Side-chain variants of a nanobody against ribosomal protein bS6

The site on small ribosomal subunit protein bS6 from Campylobacterales posed a problem of mixed chemistry. Its strands carried aliphatic and aromatic side chains among charged ones, and its helices added further charges, so a binder had to cover nonpolar surface without burying charged groups unpaired. All structures and changes in binding described here were computed from modelled interfaces, and none was measured.

Target sequence: MSRIRHYETMFIVKPTLSDEETVAQIELVKTNIEKNGGEIVACDDMGSRPLAYEIDKHKRGHYYIAYFKAPTEAILELERNYRINENIIRFIFIKYENNREMGAYNNMCEVALKKAAK

Starting nanobody (VHH) sequence: QVQLVESGGGLVQAGGSLRLSCTASGRTLSDYLPAWFRQAPGKERDRVSAIIEADGLAWYHDSVKGRFTISRDNAKNTVYLQMNSLKPEDTAVYYCAAARWSGRSADPKNDYWGQGTQVTVSS

The predicted pose of the binder on its target:
């Protein structure tokens, strides 16, 4: 089992889903993180926003950020889960690991947690 | 390989404005999510802003919302941070960084960092 690392993932849910379907997709992503040995640290629901350019004929999307810890091998499985999910039109992962990066990571998590508490 | 070079830092009075630039060489920034970080003396590095999509969809730290604007000029392969209404607490070294828009790697990270540019805001 690889060491635990600190990650940020951002993903975009296609805009044609109902609010309930969108929540279900977000929860599926979170569940997949947890199934792969991950732990959600913080989340930032950025809401529906215009895309800079059309993706698969969509001009809008629902943007969500999750900050999580996971074993490094979890990322390949999470990437596969995103790729097969037709409701996720774009995604990124970012790892934070050295001392300079971890300060920024912790601060971003703090901001997201404060936003969610309001 | 991408090299990121920041410029535009300097000394400015509180209430003033500065525009930082980050120019990439070697490869285009179109495949990356550029971001600005800052580090004040004795403090941890913070993310100030990041481009999520072109044309101004961006993440901003709460402490800079409404004052700072991140943008990009693809023709110049450059990312900007417009900083208005500067405060002494904005004093820091500002770094640009780039992360890739793809989850195809088992080791995704901010691949590239600039050397930093100093911003000092006097009261």
């Amino acid at each position: 089992m690889s060491r635990i690392r600190h990650y940020e993932t951002m993903f975009i849910v296609k805009p044609t889903l109902s609010d309930e379907e969108t929540v279900a997709q977000i929860e599926l992503v979170k569940t997949n993180i947890e199934k792969n040995g991950g732990e959600i640290v913080a989340c930032d629901d950025m809401g529906s926003r215009p895309l800079a350019y059309e993706i698969d004929k969509h001009k809008r999307g629902h943007y969500y950020i999750a900050y999580f810890k996971a074993p490094t091998e979890a990322i390949l499985e999470l990437e596969r889960n995103y790729r097969i999910n037709e409701n996720i039109i774009r995604f990124i992962f970012i790892k934070y690991e050295n001392n300079r990066e971890m300060g920024a990571y912790n601060n971003m998590c703090e901001v997201a947690l404060k936003k969610a508490a309001k | 390989q991408v090299q990121l070079v920041e410029s535009g830092g300097g000394l400015v009075q509180a209430g003033g404005s500065l525009r930082l630039s980050c120019t990439a060489s070697g490869r285009t920034l179109s495949d990356y999510l550029p971001a600005w970080f800052r580090q004040a003396p004795g403090k941890e590095r913070d993310r100030v802003s990041a481009i999520i999509e072109a044309d101004g969809l961006a993440w901003y730290h709460d402490s800079v919302k409404g004052r700072f604007t991140i943008s990009r000029d693809n023709a110049k392969n450059t990312v900007y941070l417009q900083m208005n209404s500067l405060k002494p607490e904005d004093t820091a070294v500002y770094y640009c960084a780039a992360a890739r828009w793809s989850g195809r790697s088992a080791d995704p990270k901010n691949d590239y960092w600039g050397q930093g540019t100093q911003v000092t805001v006097s009261s």

Residues were numbered sequentially along each chain, without an antibody numbering scheme. Each step made one or more swaps in the template, meaning the best binder up to that point, and was compared with it.

Step 1. N110W replaced a CDR3 asparagine that only grazed target I94, K95 and Y96. Predicted recognition of the target was far poorer than in the template. The variant could not be placed reliably on the target, so no contacts explained the loss. The surrounding loop may have been unable to accommodate an indole in this background.

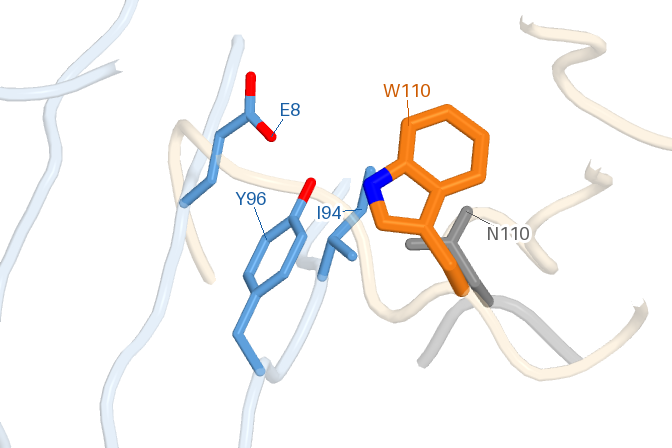
N110W laid onto the earlier design's pose, with the old side chain in gray, the new one in orange and target E8, I94 and Y96 in blue. The close-ups each come from a single predicted structure, whose polar contacts are dashed; the text counts only contacts that most of the models share.

Step 2. A99E/W101M/K109Q altered CDR3, where A99 had rested on target I94, W101 had covered target M10, R90, F91 and I92, and K109 had brushed target K95. With these swaps in place, the binder was expected to bind far worse. No dependable pose emerged. Removing a broad ring and placing a carboxylate near nonpolar surface were both plausible costs, but neither was isolated.

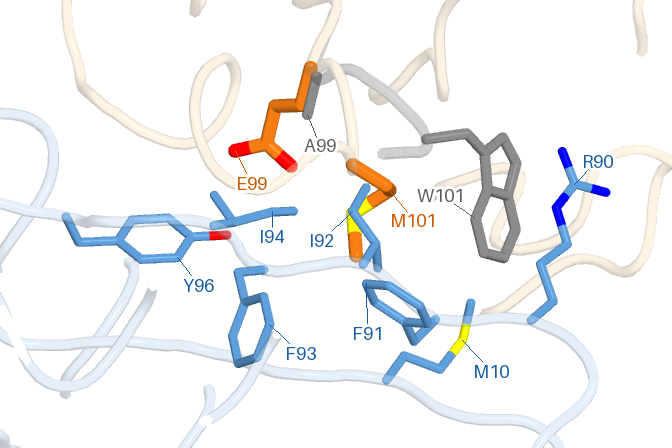
W101M and A99E laid onto the earlier design's pose, near target M10, R90, I92 and I94.

Step 3. I52W enlarged a CDR2 residue that lay against target M10 and Y63. The net prediction was improved binding, and the variant became the template. W52 spanned target M10, M46, I65 and I92, while binder P108 left target I75. In this pose, the indole probably covered the hydrophobic strand surface more fully.

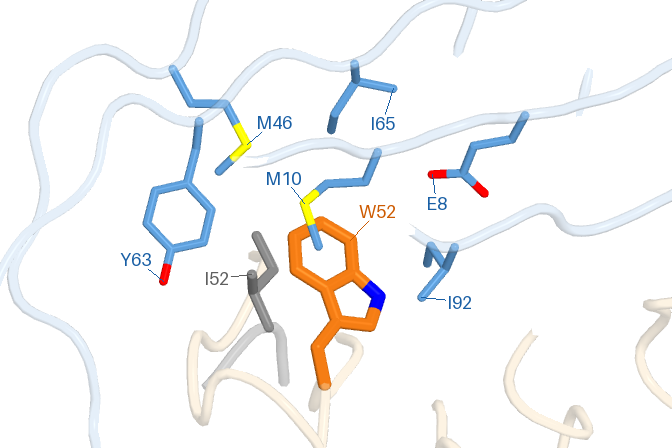
I52W among target M10, M46, Y63, I65 and I92.

Step 4. P34V/P108L/N110W changed CDR1 and CDR3. P34 had no lasting contact, P108 touched target F93 and shared a backbone hydrogen bond with target K95, and N110 skimmed target I94, K95, Y96 and E101. Compared with the template, the variant showed a predicted gain in affinity and was carried forward. In a shifted pose, V34 stayed clear, L108 kept the backbone bond, and W110 lay on target I94 and Y96, hydrogen-bonding to the latter. Binder D55 also gained a salt bridge to target R90. Since N110W alone had fared badly, the proline swaps or the earlier I52W may have let the ring fit.

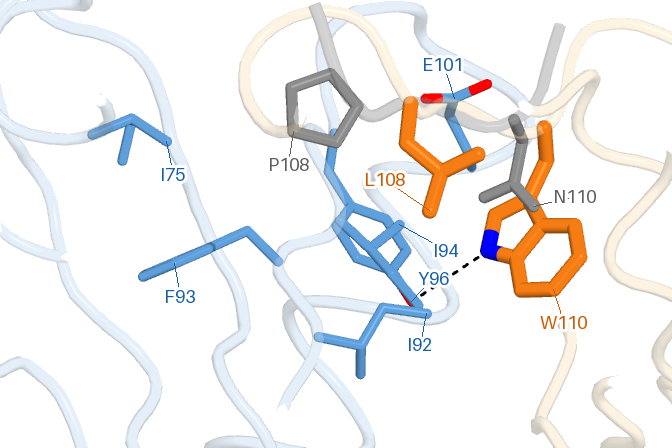
N110W and P108L beside target F93, I94, Y96 and E101.

Step 5. E53F replaced a CDR2 glutamate that had no persistent partner on the target. Modelled recognition was poorer than in the template. F53 found no partner either, and binder L33, R47 and D55 lost contacts with target I94, Y96 and R90, respectively. The cost therefore appeared to be indirect.

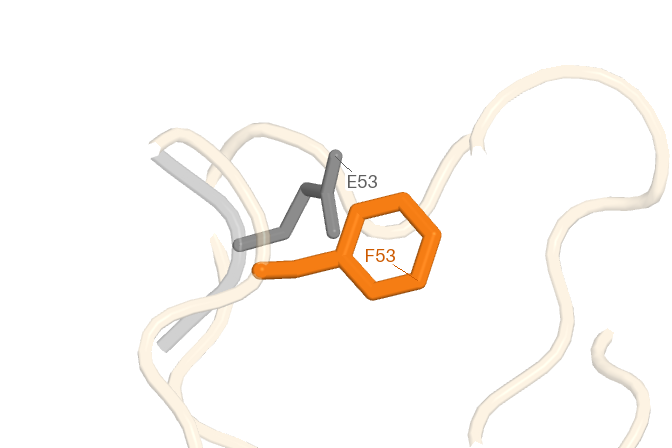
E53F, with no target residue close enough to be drawn.

Step 6. W52I/W101R removed two tryptophans: W52 touched target M10, R90 and I92, whereas W101 no longer held any stable contact. With both swaps in place, the binder was predicted to bind better and became the template. The pose moved again, leaving I52 on target M10 and R101 unengaged. Binder D46, H61 and A106 gained contacts with target N107, V111 and E79, respectively, although D55 lost its salt bridge. The value of either indole apparently depended on the pose, and neither swap could be credited alone.

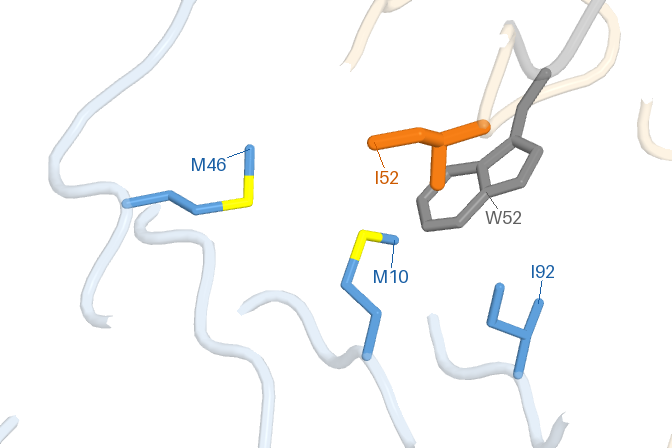
W52I near target M10, M46 and I92, with the old binder laid onto the new pose.

Step 7. D55N neutralized a CDR2 aspartate that sat against target loop residues A52 and Y53. The computed result was poorer binding. N55 touched and hydrogen-bonded to target Y53, but binder A106 left target E79, and binder D107 left target Y7 and F93. The new bond seemingly did not offset these CDR3 losses.

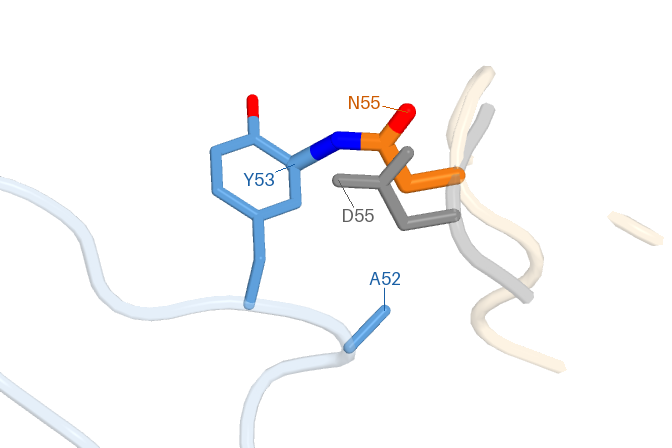
D55N beside target A52 and Y53.

Step 8. D55V put a branched nonpolar residue in place of the same aspartate on target A52 and Y53. Relative to the template, the variant showed a predicted loss of affinity. The binder shifted, and V55 reached target I12, R90, F91 and I92, with a backbone hydrogen bond to target Y63. The same CDR3 contacts disappeared as in step 7, suggesting that local burial came at the expense of fit elsewhere.

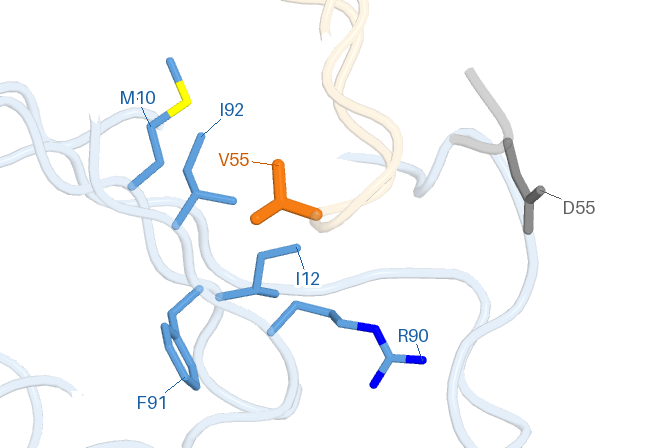
D55V near target I12, R90, F91 and I92, with the old binder laid onto the new pose.

Step 9. D55Y/A106D/L108R changed that aspartate along with two CDR3 residues: A106, which touched target E79, and L108, whose backbone paired with target F93 and K95. Predicted recognition was about equal to that of the template, which was retained. Y55 bonded to the backbone of target A52 and touched target R90, while D106 met target Y7, T72 and I75. R108 lay on target I92 and still bonded to target F93 and K95. The gains may have balanced the contacts that binder D107 lost.

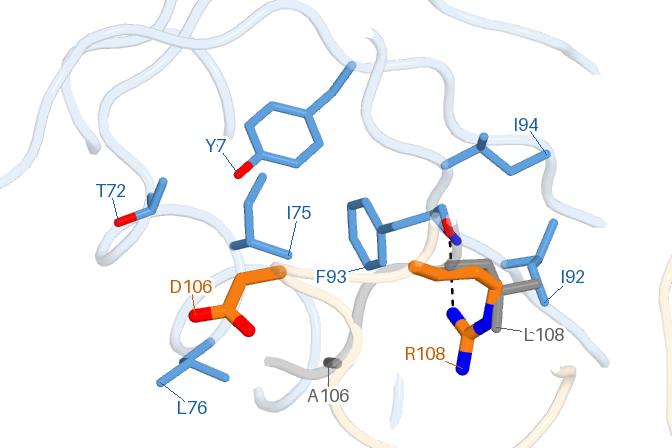
L108R and A106D among target Y7, T72, I75, I92 and F93.

Step 10. R101H exchanged a CDR3 arginine that made no sustained contact. With histidine in place, the binder was expected to bind worse. H101 was likewise unengaged, so local contacts offered no explanation. Further along the loop, A106 moved from target E79 to I75, and D107 lost target Y7 and F93.

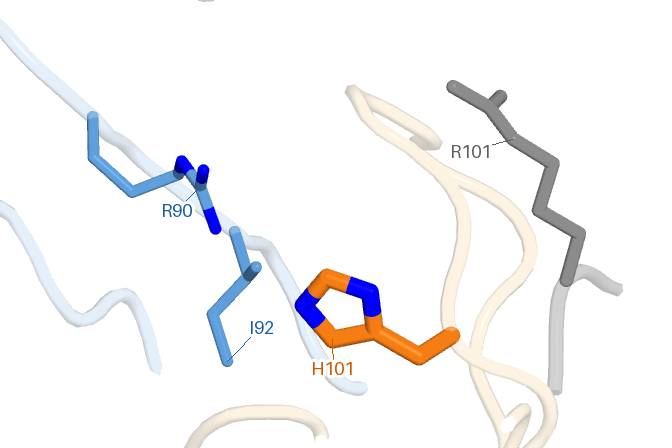
R101H near target R90 and I92, with the old binder laid onto the new pose.

Step 11. L33D/A58L replaced a CDR1 leucine resting on target I94 and a CDR2 alanine at the fringe of target M46 and R49. The overall prediction was far poorer binding. D33 held no contact, L58 reached target A52, and binder A106 and D107 again lost contacts. A carboxylate was probably a poor substitute for leucine beside target I94, although the swaps were not separated.

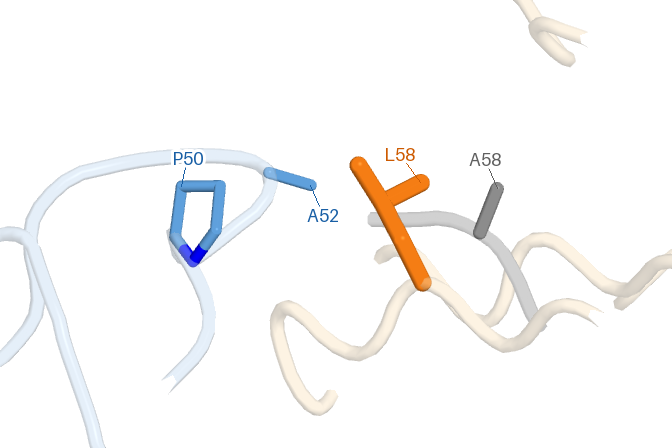
A58L beside target P50 and A52.

Step 12. L57I moved the branch point of a CDR2 side chain that touched target Y63. Against the template, the variant showed a loss of computed affinity. I57 kept that contact, but binder D107 no longer lay against target Y7, F93 and K95. The altered shape may have affected how CDR3 was seated in this template.

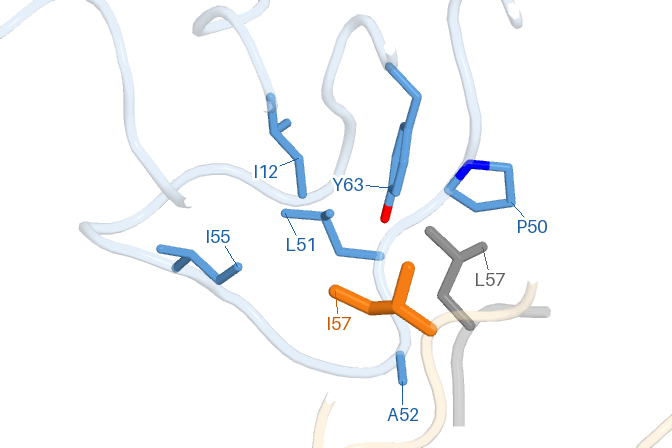
L57I near target I12, A52 and Y63.

Step 13. D107V/K109Q removed two CDR3 charges. D107 had lain against target Y7, F93 and K95, and K109 had formed salt bridges with target E97 and E101. Modelled recognition roughly matched that of the template, and the swaps were not kept. V107 touched target I75 and F93, while Q109 leaned on target K95 and hydrogen-bonded to both glutamates. Neutral contacts apparently could stand in for the charged ones.

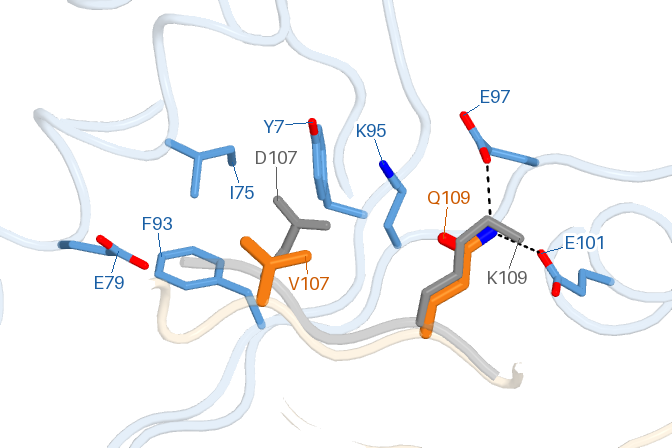
D107V and K109Q among target I75, F93, K95, E97 and E101.

Step 14. E53F was made in the current template, where E53 hydrogen-bonded to target Y63. With phenylalanine in place, the binder was predicted to bind better, and the swap was carried forward. F53 had no stable contact, but binder D55 formed a salt bridge with target R90, and binder L57 settled on target I12 and R90. Binder R45, D46 and I52 gave up contacts. Together with step 5, this suggested that the swap acted through its neighbours, with an effect that depended on the background.

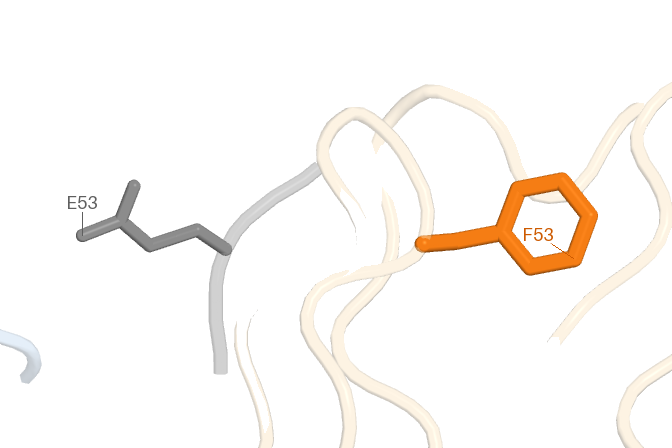
E53F with the old binder laid onto the new pose and no target residue near enough to be drawn.

Step 15. L33F/I52Y introduced rings at L33, which rested on target I94, and I52, which now only grazed target R90 and I92. The net computed effect was far poorer binding. In a shifted pose, F33 met target I92, and Y52 covered target M10 and I92 and hydrogen-bonded to target E8. Binder L57 lost target I12 and R90, and binder W59 lost target M10. The rings may have competed for surface that was already well covered.

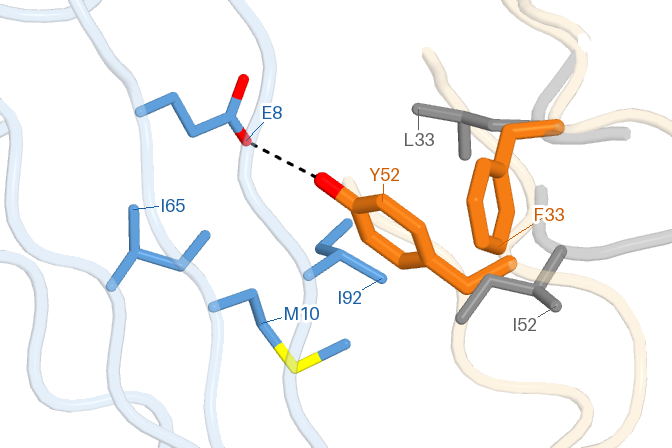
I52Y and L33F near target E8, M10, I65 and I92, with the old binder laid onto the new pose.

Step 16. R104Y replaced a CDR3 arginine in marginal contact with target L76. Predicted affinity was essentially unchanged from the template, which stayed in place. Y104 made no lasting contact, consistent with a peripheral position that contributed little.

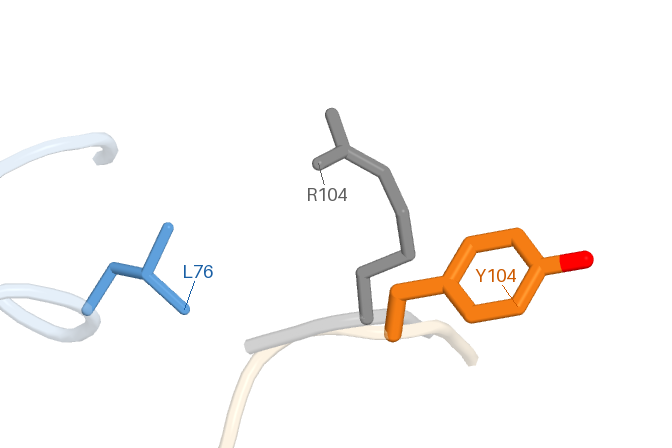
R104Y near target L76.

Step 17. L57I was repeated with L57 now lying on target I12 and R90. Predicted recognition was about equal to that of the template, and leucine was retained. I57 kept both partners and added target Y63, while binder A106 left target F93. Unlike in step 12, binder D107 kept its contacts, which may explain the tolerance.

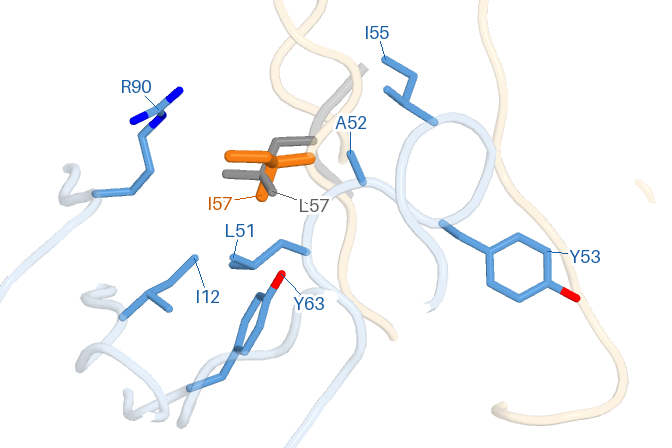
L57I among target I12, Y63 and R90.

Step 18. S105Y enlarged a CDR3 serine that lightly touched target I75 and L76. With tyrosine in place, the binder was expected to bind worse. Y105 lay on target L76 and E79, but binder A106 traded its packing on target E79 and F93 for other contacts, and binder D107 left target Y7. The ring probably displaced its neighbours from a more favorable arrangement.

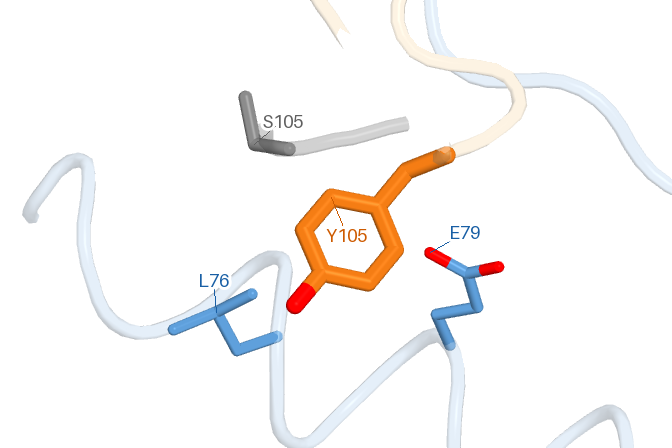
S105Y beside target L76 and E79, with the old binder laid onto the new pose.

The best design overall was the template from step 14, which differed from the start by P34V/E53F/W101R/P108L/N110W. It ranked far above the start in predicted binding, and its interface was modelled with confidence.

Final sequence: QVQLVESGGGLVQAGGSLRLSCTASGRTLSDYLVAWFRQAPGKERDRVSAIIFADGLAWYHDSVKGRFTISRDNAKNTVYLQMNSLKPEDTAVYYCAAARRSGRSADLKWDYWGQGTQVTVSS

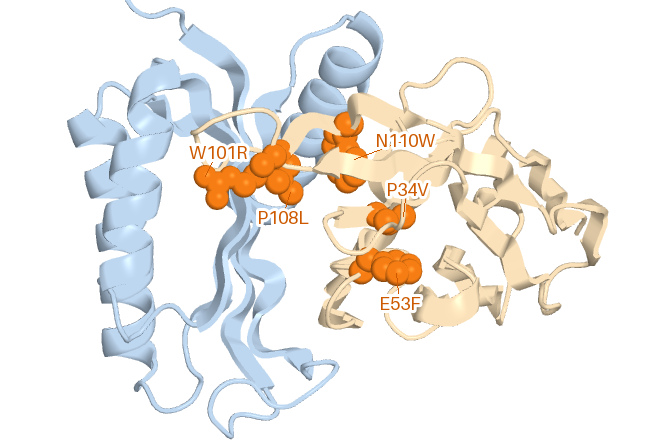
The whole final complex, with the target in pale blue, the binder in pale orange and the side chains that differ from the start as orange spheres.

The predictions favored a binder that covered the target's strands with fitted nonpolar side chains. These were L33 on target I94, W110 on target I94 and Y96, an aliphatic residue at 57 on target I12 and R90, and W59 across target M10, M46, Y63 and I92. They also favored backbone pairing between binder position 108 and target F93 and K95, with compact residues at 105 to 107 seating the loop.

Complementary charges surrounded this core. Binder D55 paired with target R90, and in an earlier template aspartate had been preferred to asparagine or valine. Binder D107 paired with target K95, and binder K109 with target E97 and E101, although valine and glutamine together served about as well. In the framework, R47 paired with target E8, and D62 with target R49 and K115, but these positions, like W59, were never varied.

The predictions disfavored tyrosine at binder position 105, histidine in place of R101, and the combinations that put an acid at 33 or 99 or rings at both 33 and 52. New local contacts often failed to help when binder A106 and D107 lost theirs. Aromatic residues at binder positions 52, 53 and 110 were favored only in particular backgrounds, so each needed to be judged again whenever the pose changed.